A minibinder against a Chloroflexota radical SAM protein

The starting design was a 94-residue minibinder that laid its first strand between strands of its target, a radical SAM protein from Chloroflexota, with a helix resting alongside. All structures and binding effects were computed predictions, not measurements.

Target sequence: MCYNVPLGEPELSTVEWLDVLEQLAVAGALRLTLSGGEILARRDFFTIAERARSLGFALNLKTNGTLITEAAADRLAALDPVQVDISLLGATEATFDAVAGSRHTLRRVLRGVRLLQERGVRVKLNTLLLSLNLAERQQMVDLAQELGVVYEQVLKISADDNGQDRASQHQLSRQQMVGLYQADRTPFEPAVRHFASRTCQVGLASCVISPYGEVFPCVELRMLAGNVRSQPFAEIWRTAPVLQDLRSRHTYGNLPECQVCPINRYCEGRCAGLAWKEHGDPYGGHSLACQQAQARYEQQHPGQRAPQTPVQAQQPWTSHGAHLTGNGHNRQSMPLVGA

Starting design: MLEIEVRLRAEDAEDLIEDISKLRRSDSRAKEELEVIIQDVLIEKPGGSVEEIEDAIEEKLEKEGDERLEKFYRKNKYDFIYLILEWLKRKGLL

The two are predicted to dock like this:
């Protein structure tokens, strides 16, 4: 199921990235989140990040935390980042290694966290909850509390760029989600999602620039808006049809299935990116949002099954990326992280 | 591989965010993060009263659990509220 690396498409060079940063500064960008594969594995990462700081960007950094040496921690601290987000994939080496697809990962992450904390860097730990690590949920909460870091658990799973959806086989079942919500005990307040309301803020104030200069509306919605190698960023941002369409149409009223949903009050929002990946339509349904709403209903009505939704249980998740061409990236052994 | 997520100023909040950016404060990172939070609130509540905007800011800060950011906001709260009030007046919403 691995896919070949795209032929003939080099990543943006250092010089190209520095030019992109200048364009973003002129466009009035406020914050940059530096992410991707593993930022610390890129040799020129600090050159790019230091330029971004010199241009006045607030930086958030996402890393798997396994390459944080004392020297890297010194340089990360010198960037003065708002926050460094690190994935916590399990509370034991066995679980962490199973999710991460490599060995001895937890101890390297914990060392990286400590090295950053010693230097006054704010660390946030994130967990993508999967069937593989769900049994360690409380131990991960306890570990983050022991470390004294900000901690978040998320349920959203993304397919990779080439349409392979290896992570969805580990997505929580509806029954597992009900159990999670029951254990949380935080009151959930049902609230109507009005038709004029947006389902998310995609297209309004953020976008993504890929390693190949592609501009996408969101990390989850990889509909091509343009490429900074071919057009100035400001022109893409202002004029791209996909961005203009999202700005005008991404409301509950434009989601036909949601107009008649019997459990609208239990909806916590829809991701246009997951809808795009599942059906090739950012304004379509996706099964995860509906499963979460059903689990919320069942958590609040013990012993009752949630009503059927107009967006029924879907076929196993597949990606319909804008260009499923056969030259997508191979995604071997790299774990999904809560980015 | 490097990927960059970009946060831009929303057009209808640009003047307010620029005014906030000019506040002289010792914690520039906290100011920059508050600019993003305030922008998000203004996008979500485009016709909100100052009280609704203030409540939404405090709700987001509480949910994020960022003690450093909460302390910075509380220390400078009246400067932020003053700028929000002036912006609402310029928009004809007061």
């Amino acid at each position: 199921m691995c896919y070949n690396v795209p032929l003939g498409e080099p990543e943006l060079s250092t010089v190209e990235w520095l030019d992109v940063l200048e364009q973003l500064a002129v466009a009035g960008a406020l914050r940059l989140t530096l992410s991707g594969g593993e930022i610390l594995a890129r040799r020129d990462f600090f050159t790019i990040a230091e330029r971004a700081r010199s241009l006045g960007f607030a930086l958030n950094l996402k890393t798997n935390g396994t390459l944080i040496t004392e020297a890297a921690a010194d340089r990360l601290a010198a960037l003065d980042p708002v926050q460094v987000d690190i994935s916590l994939l399990g509370a034991t080496e066995a679980t962490f290694d199973a999710v991460a697809g490599s060995r001895h990962t937890l101890r390297r992450v914990l060392r990286g966290v400590r090295l950053l904390q010693e230097r006054g860097v704010r660390v946030k730990l994130n967990t993508l909850l999967l069937s593989l690590n769900l049994a360690e949920r409380q131990q991960m909460v306890d570990l983050a509390q022991e470390l004294g870091v900000v901690y978040e658990q998320v349920l959203k799973i993304s397919a990779d760029d080439n349409g392979q959806d290896r992570a969805s086989q580990h997505q929580l079942s509806r029954q597992q989600m009900v159990g999670l919500y029951q254990a949380d005990r935080t009151p959930f307040e049902p609230a109507v999602r009005h038709f004029a309301s947006r389902t998310c803020q995609v297209g309004l104030a953020s976008c993504v620039i890929s390693p190949y200069g592609e501009v996408f509306p969101c990390v989850e919605l990889r509909m091509l808006a343009g490429n900074v190698r071919s057009q100035p960023f400001a022109e893409i941002w202002r004029t791209a049809p996909v961005l203009q369409d999202l700005r005008s149409r991404h409301t509950y009223g434009n989601l036909p299935e949601c107009q008649v949903c019997p459990i609208n009050r239990y909806c916590e929002g829809r991701c246009a990116g997951l809808a795009w990946k599942e059906h090739g339509d950012p304004y379509g349904g996706h099964s995860l949002a509906c499963q979460q709403a059903q689990a919320r209903y069942e958590q609040q009505h013990p012993g009752q099954r949630a009503p059927q939704t107009p967006v029924q249980a879907q076929q196993p998740w597949t990606s319909h990326g804008a260009h499923l061409t056969g030259n997508g990236h191979n995604r071997q052994s790299m774990p999904l992280v809560g980015a | 591989m490097l990927e960059i997520e970009v946060r831009l100023r929303a057009e209808d909040a640009e003047d307010l965010i620029e005014d906030i950016s000019k506040l002289r404060r010792s914690d520039s990172r906290a100011k920059e993060e508050l600019e993003v939070i305030i922008q998000d609130v203004l996008i979500e509540k485009p016709g909100g009263s100052v009280e609704e905007i203030e409540d939404a800011i405090e709700e987001k800060l509480e949910k994020e659990g960022d003690e450093r950011l909460e302390k910075f906001y509380r220390k400078n709260k009246y400067d932020f509220i003053y700028l929000i009030l002036e912006w609402l007046k310029r928009k004809g919403l007061l």

The binder strand made backbone hydrogen bonds along both edges. Its L2, I4, V6 and L8 met a hydrophobic surface that included target W17, L24, L32 and W237, while E3, E5 and R7 alternated with them. Farther along, binder R29, E33 and D66 formed salt bridges with target D80, R31 and R122, respectively. Each round altered the parent sequence, the best design up to that point.

In round 1, the predicted effect of R7→V/R29→P on affinity was negligible. Binder V7 kept the backbone bonds to target L30 and R31 but lost contact with A205. In the second helix, P29 gave up the salt bridge to target D80, and the pose shifted. The parent sequence was retained.

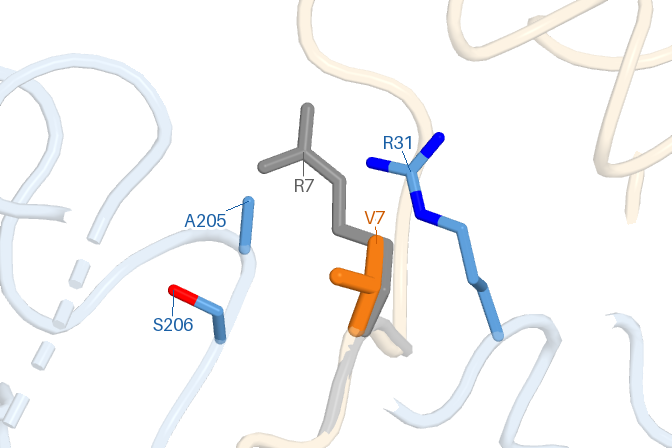
R7→V near target R31, A205 and S206, with the old side chain gray, the new one orange and target residues blue. Dashes in these pictures mark polar contacts in a single prediction; some don't hold up in repeat predictions, and the text doesn't count them.

In round 2, incorporating L8→R/E33→R was predicted to reduce affinity, and the pair was dropped. No reliable pose emerged. Plausibly, arginine suited neither the hydrophobic site of L8, beside target F233 and W237, nor the place of E33, opposite the positive target R31.

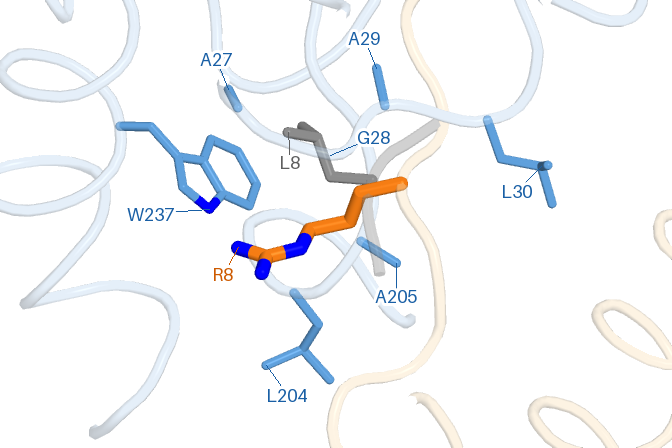
L8→R among target A27, A29, A205 and W237.

Round 3 evaluated V6→H/R7→L, giving a far looser predicted binder that was discarded. The complex could not be modelled with confidence. Binder V6 had nestled among target L24, L32, C207 and I209, where a larger, polar histidine probably fitted poorly, although its effect was not isolated.

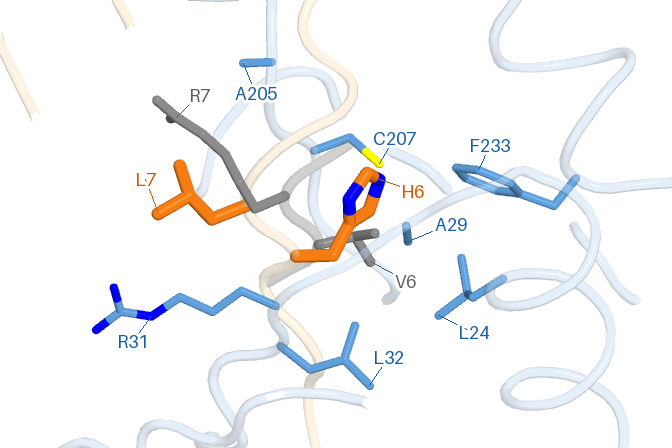
V6→H/R7→L beside target L24, R31, L32 and C207.

In round 4, the predicted effect of R9→L/E62→D was beneficial. Binder L9, just past the strand, only grazed target G28 and L30, and position 62 in the third helix made no lasting contact before or after. Binder D40 and E44 newly reached target Q201, so the gain may have been indirect. Both changes entered the parent sequence.

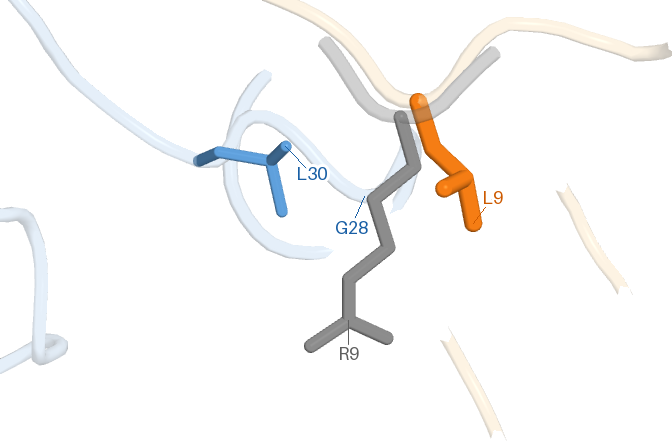
R9→L next to target G28 and L30.

Incorporating E64→M in round 5 was expected to reduce affinity, and it was not kept. In the third helix, E64 had made a backbone hydrogen bond to target R122, whereas methionine found no stable partner. The pose shifted and the second helix lost contacts with target L30, V82 and Q201, suggesting that E64 helped to seat the binder.

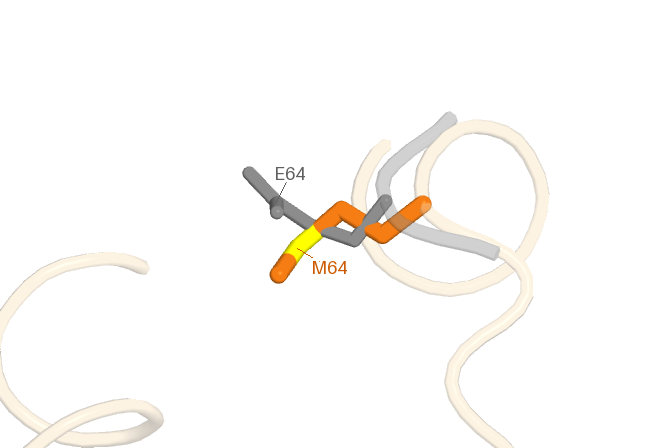
E64→M, with the old binder laid onto the new pose and no target residue near enough to draw.

Round 6 tested E3→N/I4→V, and the result was predicted to bind about as tightly as the parent sequence, which stood. Binder N3 lost the salt bridge to target R222, while the smaller V4 still touched target W17, L32 and L34. Both kept their backbone bonds, which may explain the tolerance.

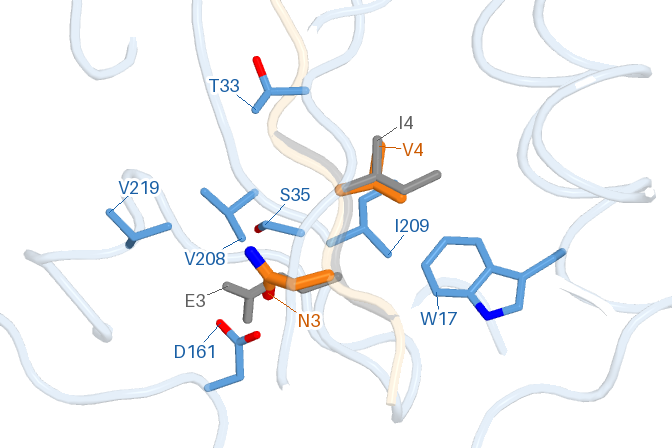
E3→N/I4→V among target W17, S35, V208 and I209.

In round 7, the computed effect of R7→I/E35→L was strongly detrimental, and neither was adopted. Binder R7 had lain against target R31, while E35 in the second helix had only brushed target L30. With no dependable pose for the variant, the contacts left the size of the loss unexplained.

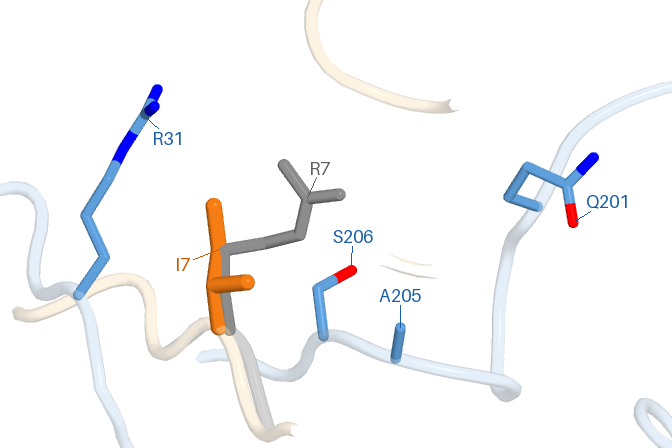
R7→I near target R31, Q201, A205 and S206.

Incorporating E5→Y/R7→V in round 8 was predicted to reduce affinity sharply, and the pair was rejected. The pose was uncertain. Binder E5 had paired with target K62 while fitting against T33, V208 and V219, so a bulky, neutral ring may have spoiled both charge pairing and fit.

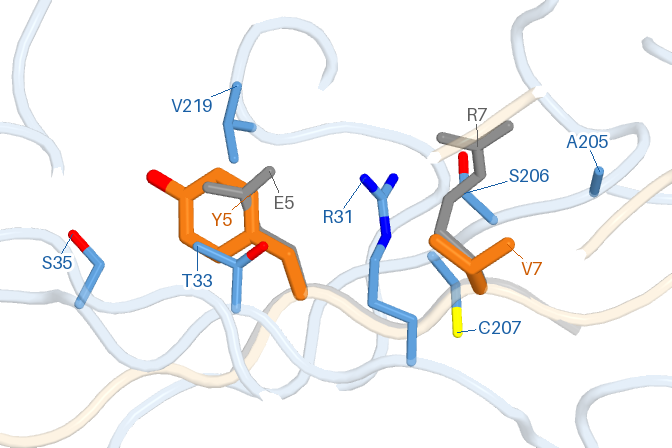
E5→Y/R7→V beside target R31, T33, S206 and V219.

Round 9 examined E32→N, which gave a tighter predicted binder. In the second helix, glutamate had scarcely met target G56 and A58, whereas asparagine hydrogen-bonded to the backbone of target L30 and G56. An amide can donate hydrogen bonds to carbonyls where a carboxylate cannot, a likely source of the gain. N32 was carried forward.

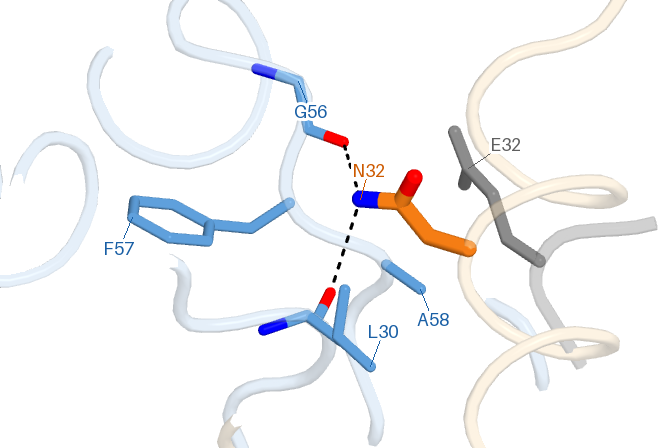
E32→N with target L30, G56, F57 and A58.

In round 10, the expected effect of S28→L/E33→H was favorable. On the same helix, leucine settled against target G56, which serine had hardly reached. Histidine replaced the salt bridge to target R31 with a hydrogen bond and stayed against V82, while binder N32 lost its bond to target L30. Neither change could be credited alone, and both joined the parent sequence.

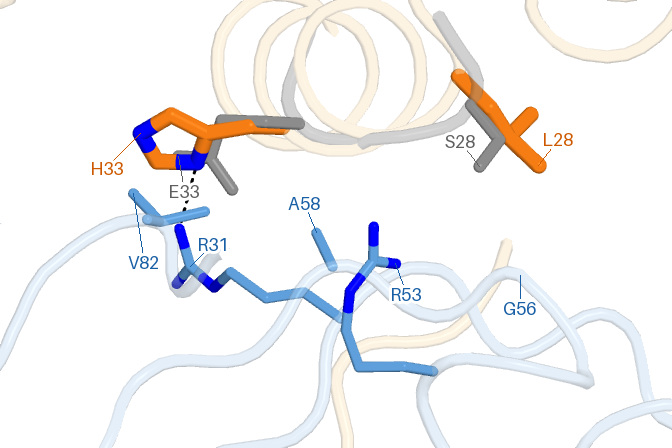
S28→L/E33→H near target R31, R53, G56 and V82.

Incorporating R7→V/A10→T in round 11 greatly lowered predicted affinity, so the parent sequence stayed. Valine preserved the strand pairing but lost arginine's contact with target S206 and its hydrogen bond to the A205 backbone. Binder T10, in the adjoining loop, leaned on target L204 and A205, and contacts with S197, R198 and Q201 fell away. R7 had lacked that hydrogen bond in round 1, perhaps explaining why valine was tolerated then, though the accompanying changes also differed.

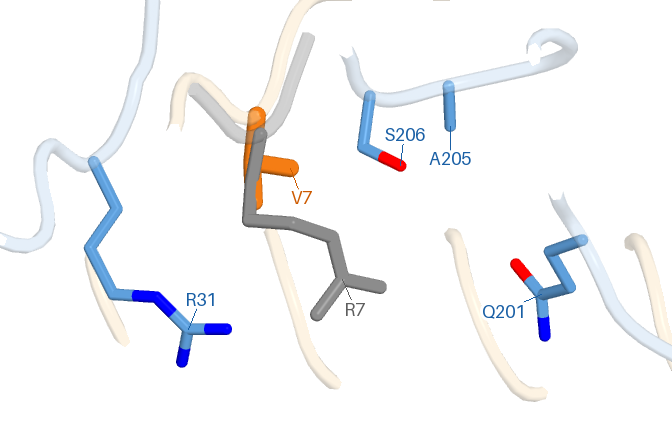
R7→V beside target R31, Q201, A205 and S206.

Round 12 assessed M1→G/L28→K, yielding a much looser predicted binder that was set aside. Glycine kept the terminal backbone bond to target G37 but lost methionine's packing against Y3, E11 and P211. Lysine only skimmed target G56, and binder E5 lost its salt bridge to target K62. Poorer packing at either changed site could have contributed.

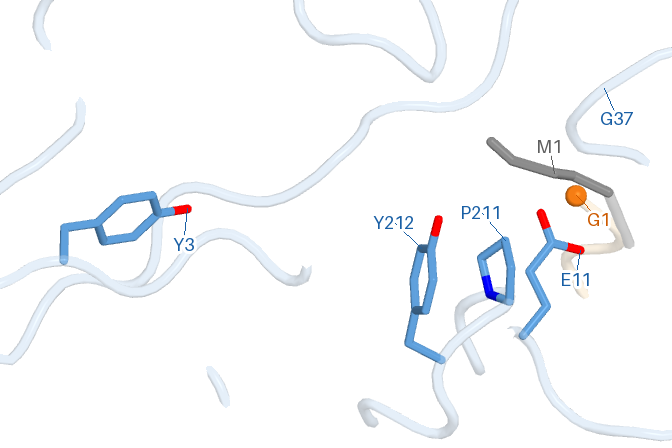
M1→G among target Y3, E11, G37 and P211.

In round 13, the predicted effect of E44→N was detrimental, and glutamate remained. Either residue at this position in the second helix hydrogen-bonded to target Q201, so the contacts did not explain the difference.

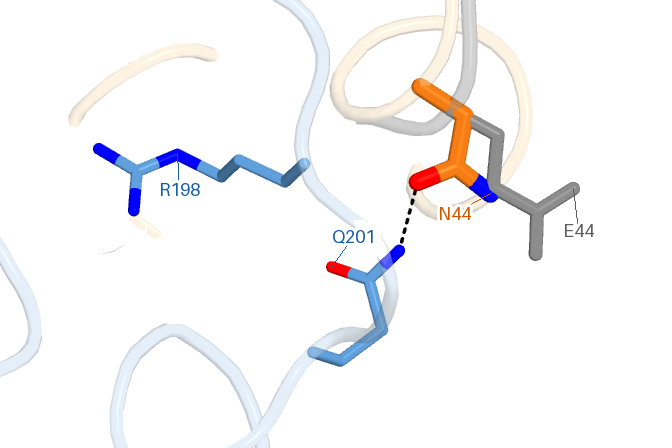
E44→N near target R198 and Q201.

Incorporating R7→V/D66→I in round 14 was expected to weaken binding greatly, and the variant was not kept. No trustworthy pose was found. Isoleucine could not reproduce the salt bridge from binder loop residue D66 to target R122, which may have compounded the removal of R7.

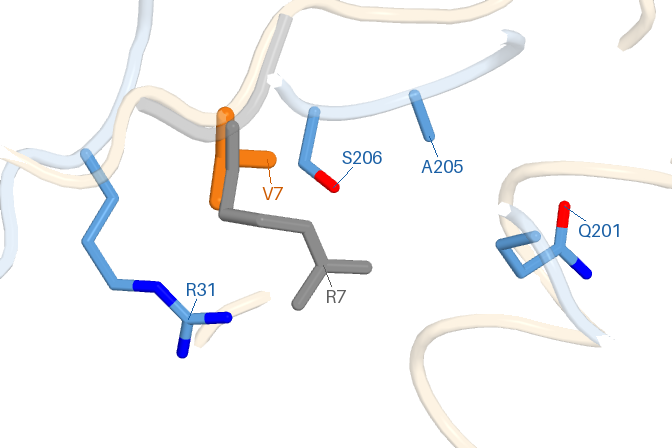
R7→V with target R31, Q201, A205 and S206.

The best design came from round 10 and carried R9→L/S28→L/E32→N/E33→H/E62→D. It had a confidently modelled interface and was predicted to bind far better than the starting design.

Final design: MLEIEVRLLAEDAEDLIEDISKLRRSDLRAKNHLEVIIQDVLIEKPGGSVEEIEDAIEEKLDKEGDERLEKFYRKNKYDFIYLILEWLKRKGLL

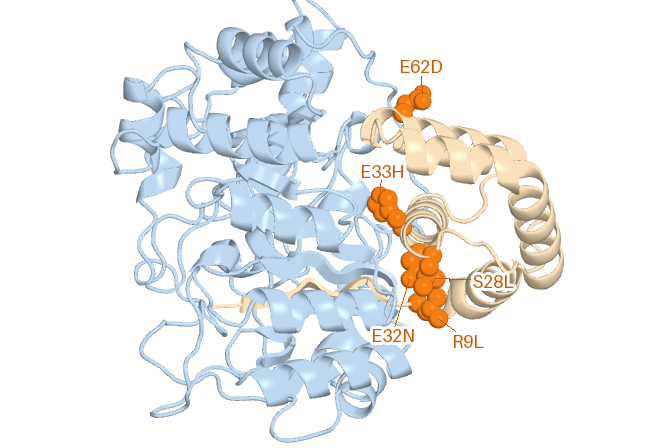
The final complex, with the target pale blue, the binder pale orange and side chains that differ from the start as orange spheres.

Overall, the predictions favored a binder strand paired along both edges, with methionine at position 1, aliphatic side chains at 2, 4, 6 and 8, glutamate at 5 facing target K62, and arginine at 7. On the second helix they favored asparagine at 32 for the target backbone, the only gain traced to a single change, along with the L28 and H33 pair and glutamate at 44. Acidic residues at binder positions 64 and 66 appeared to suit target R122.

The predictions argued against methionine at 64 and asparagine at 44. Less directly, through paired changes, they disfavored large polar side chains at 6 or 8, an aromatic ring at 5, a positive charge facing target R31, glycine at 1, and hydrophobic replacements for R7, which passed without cost only in round 1.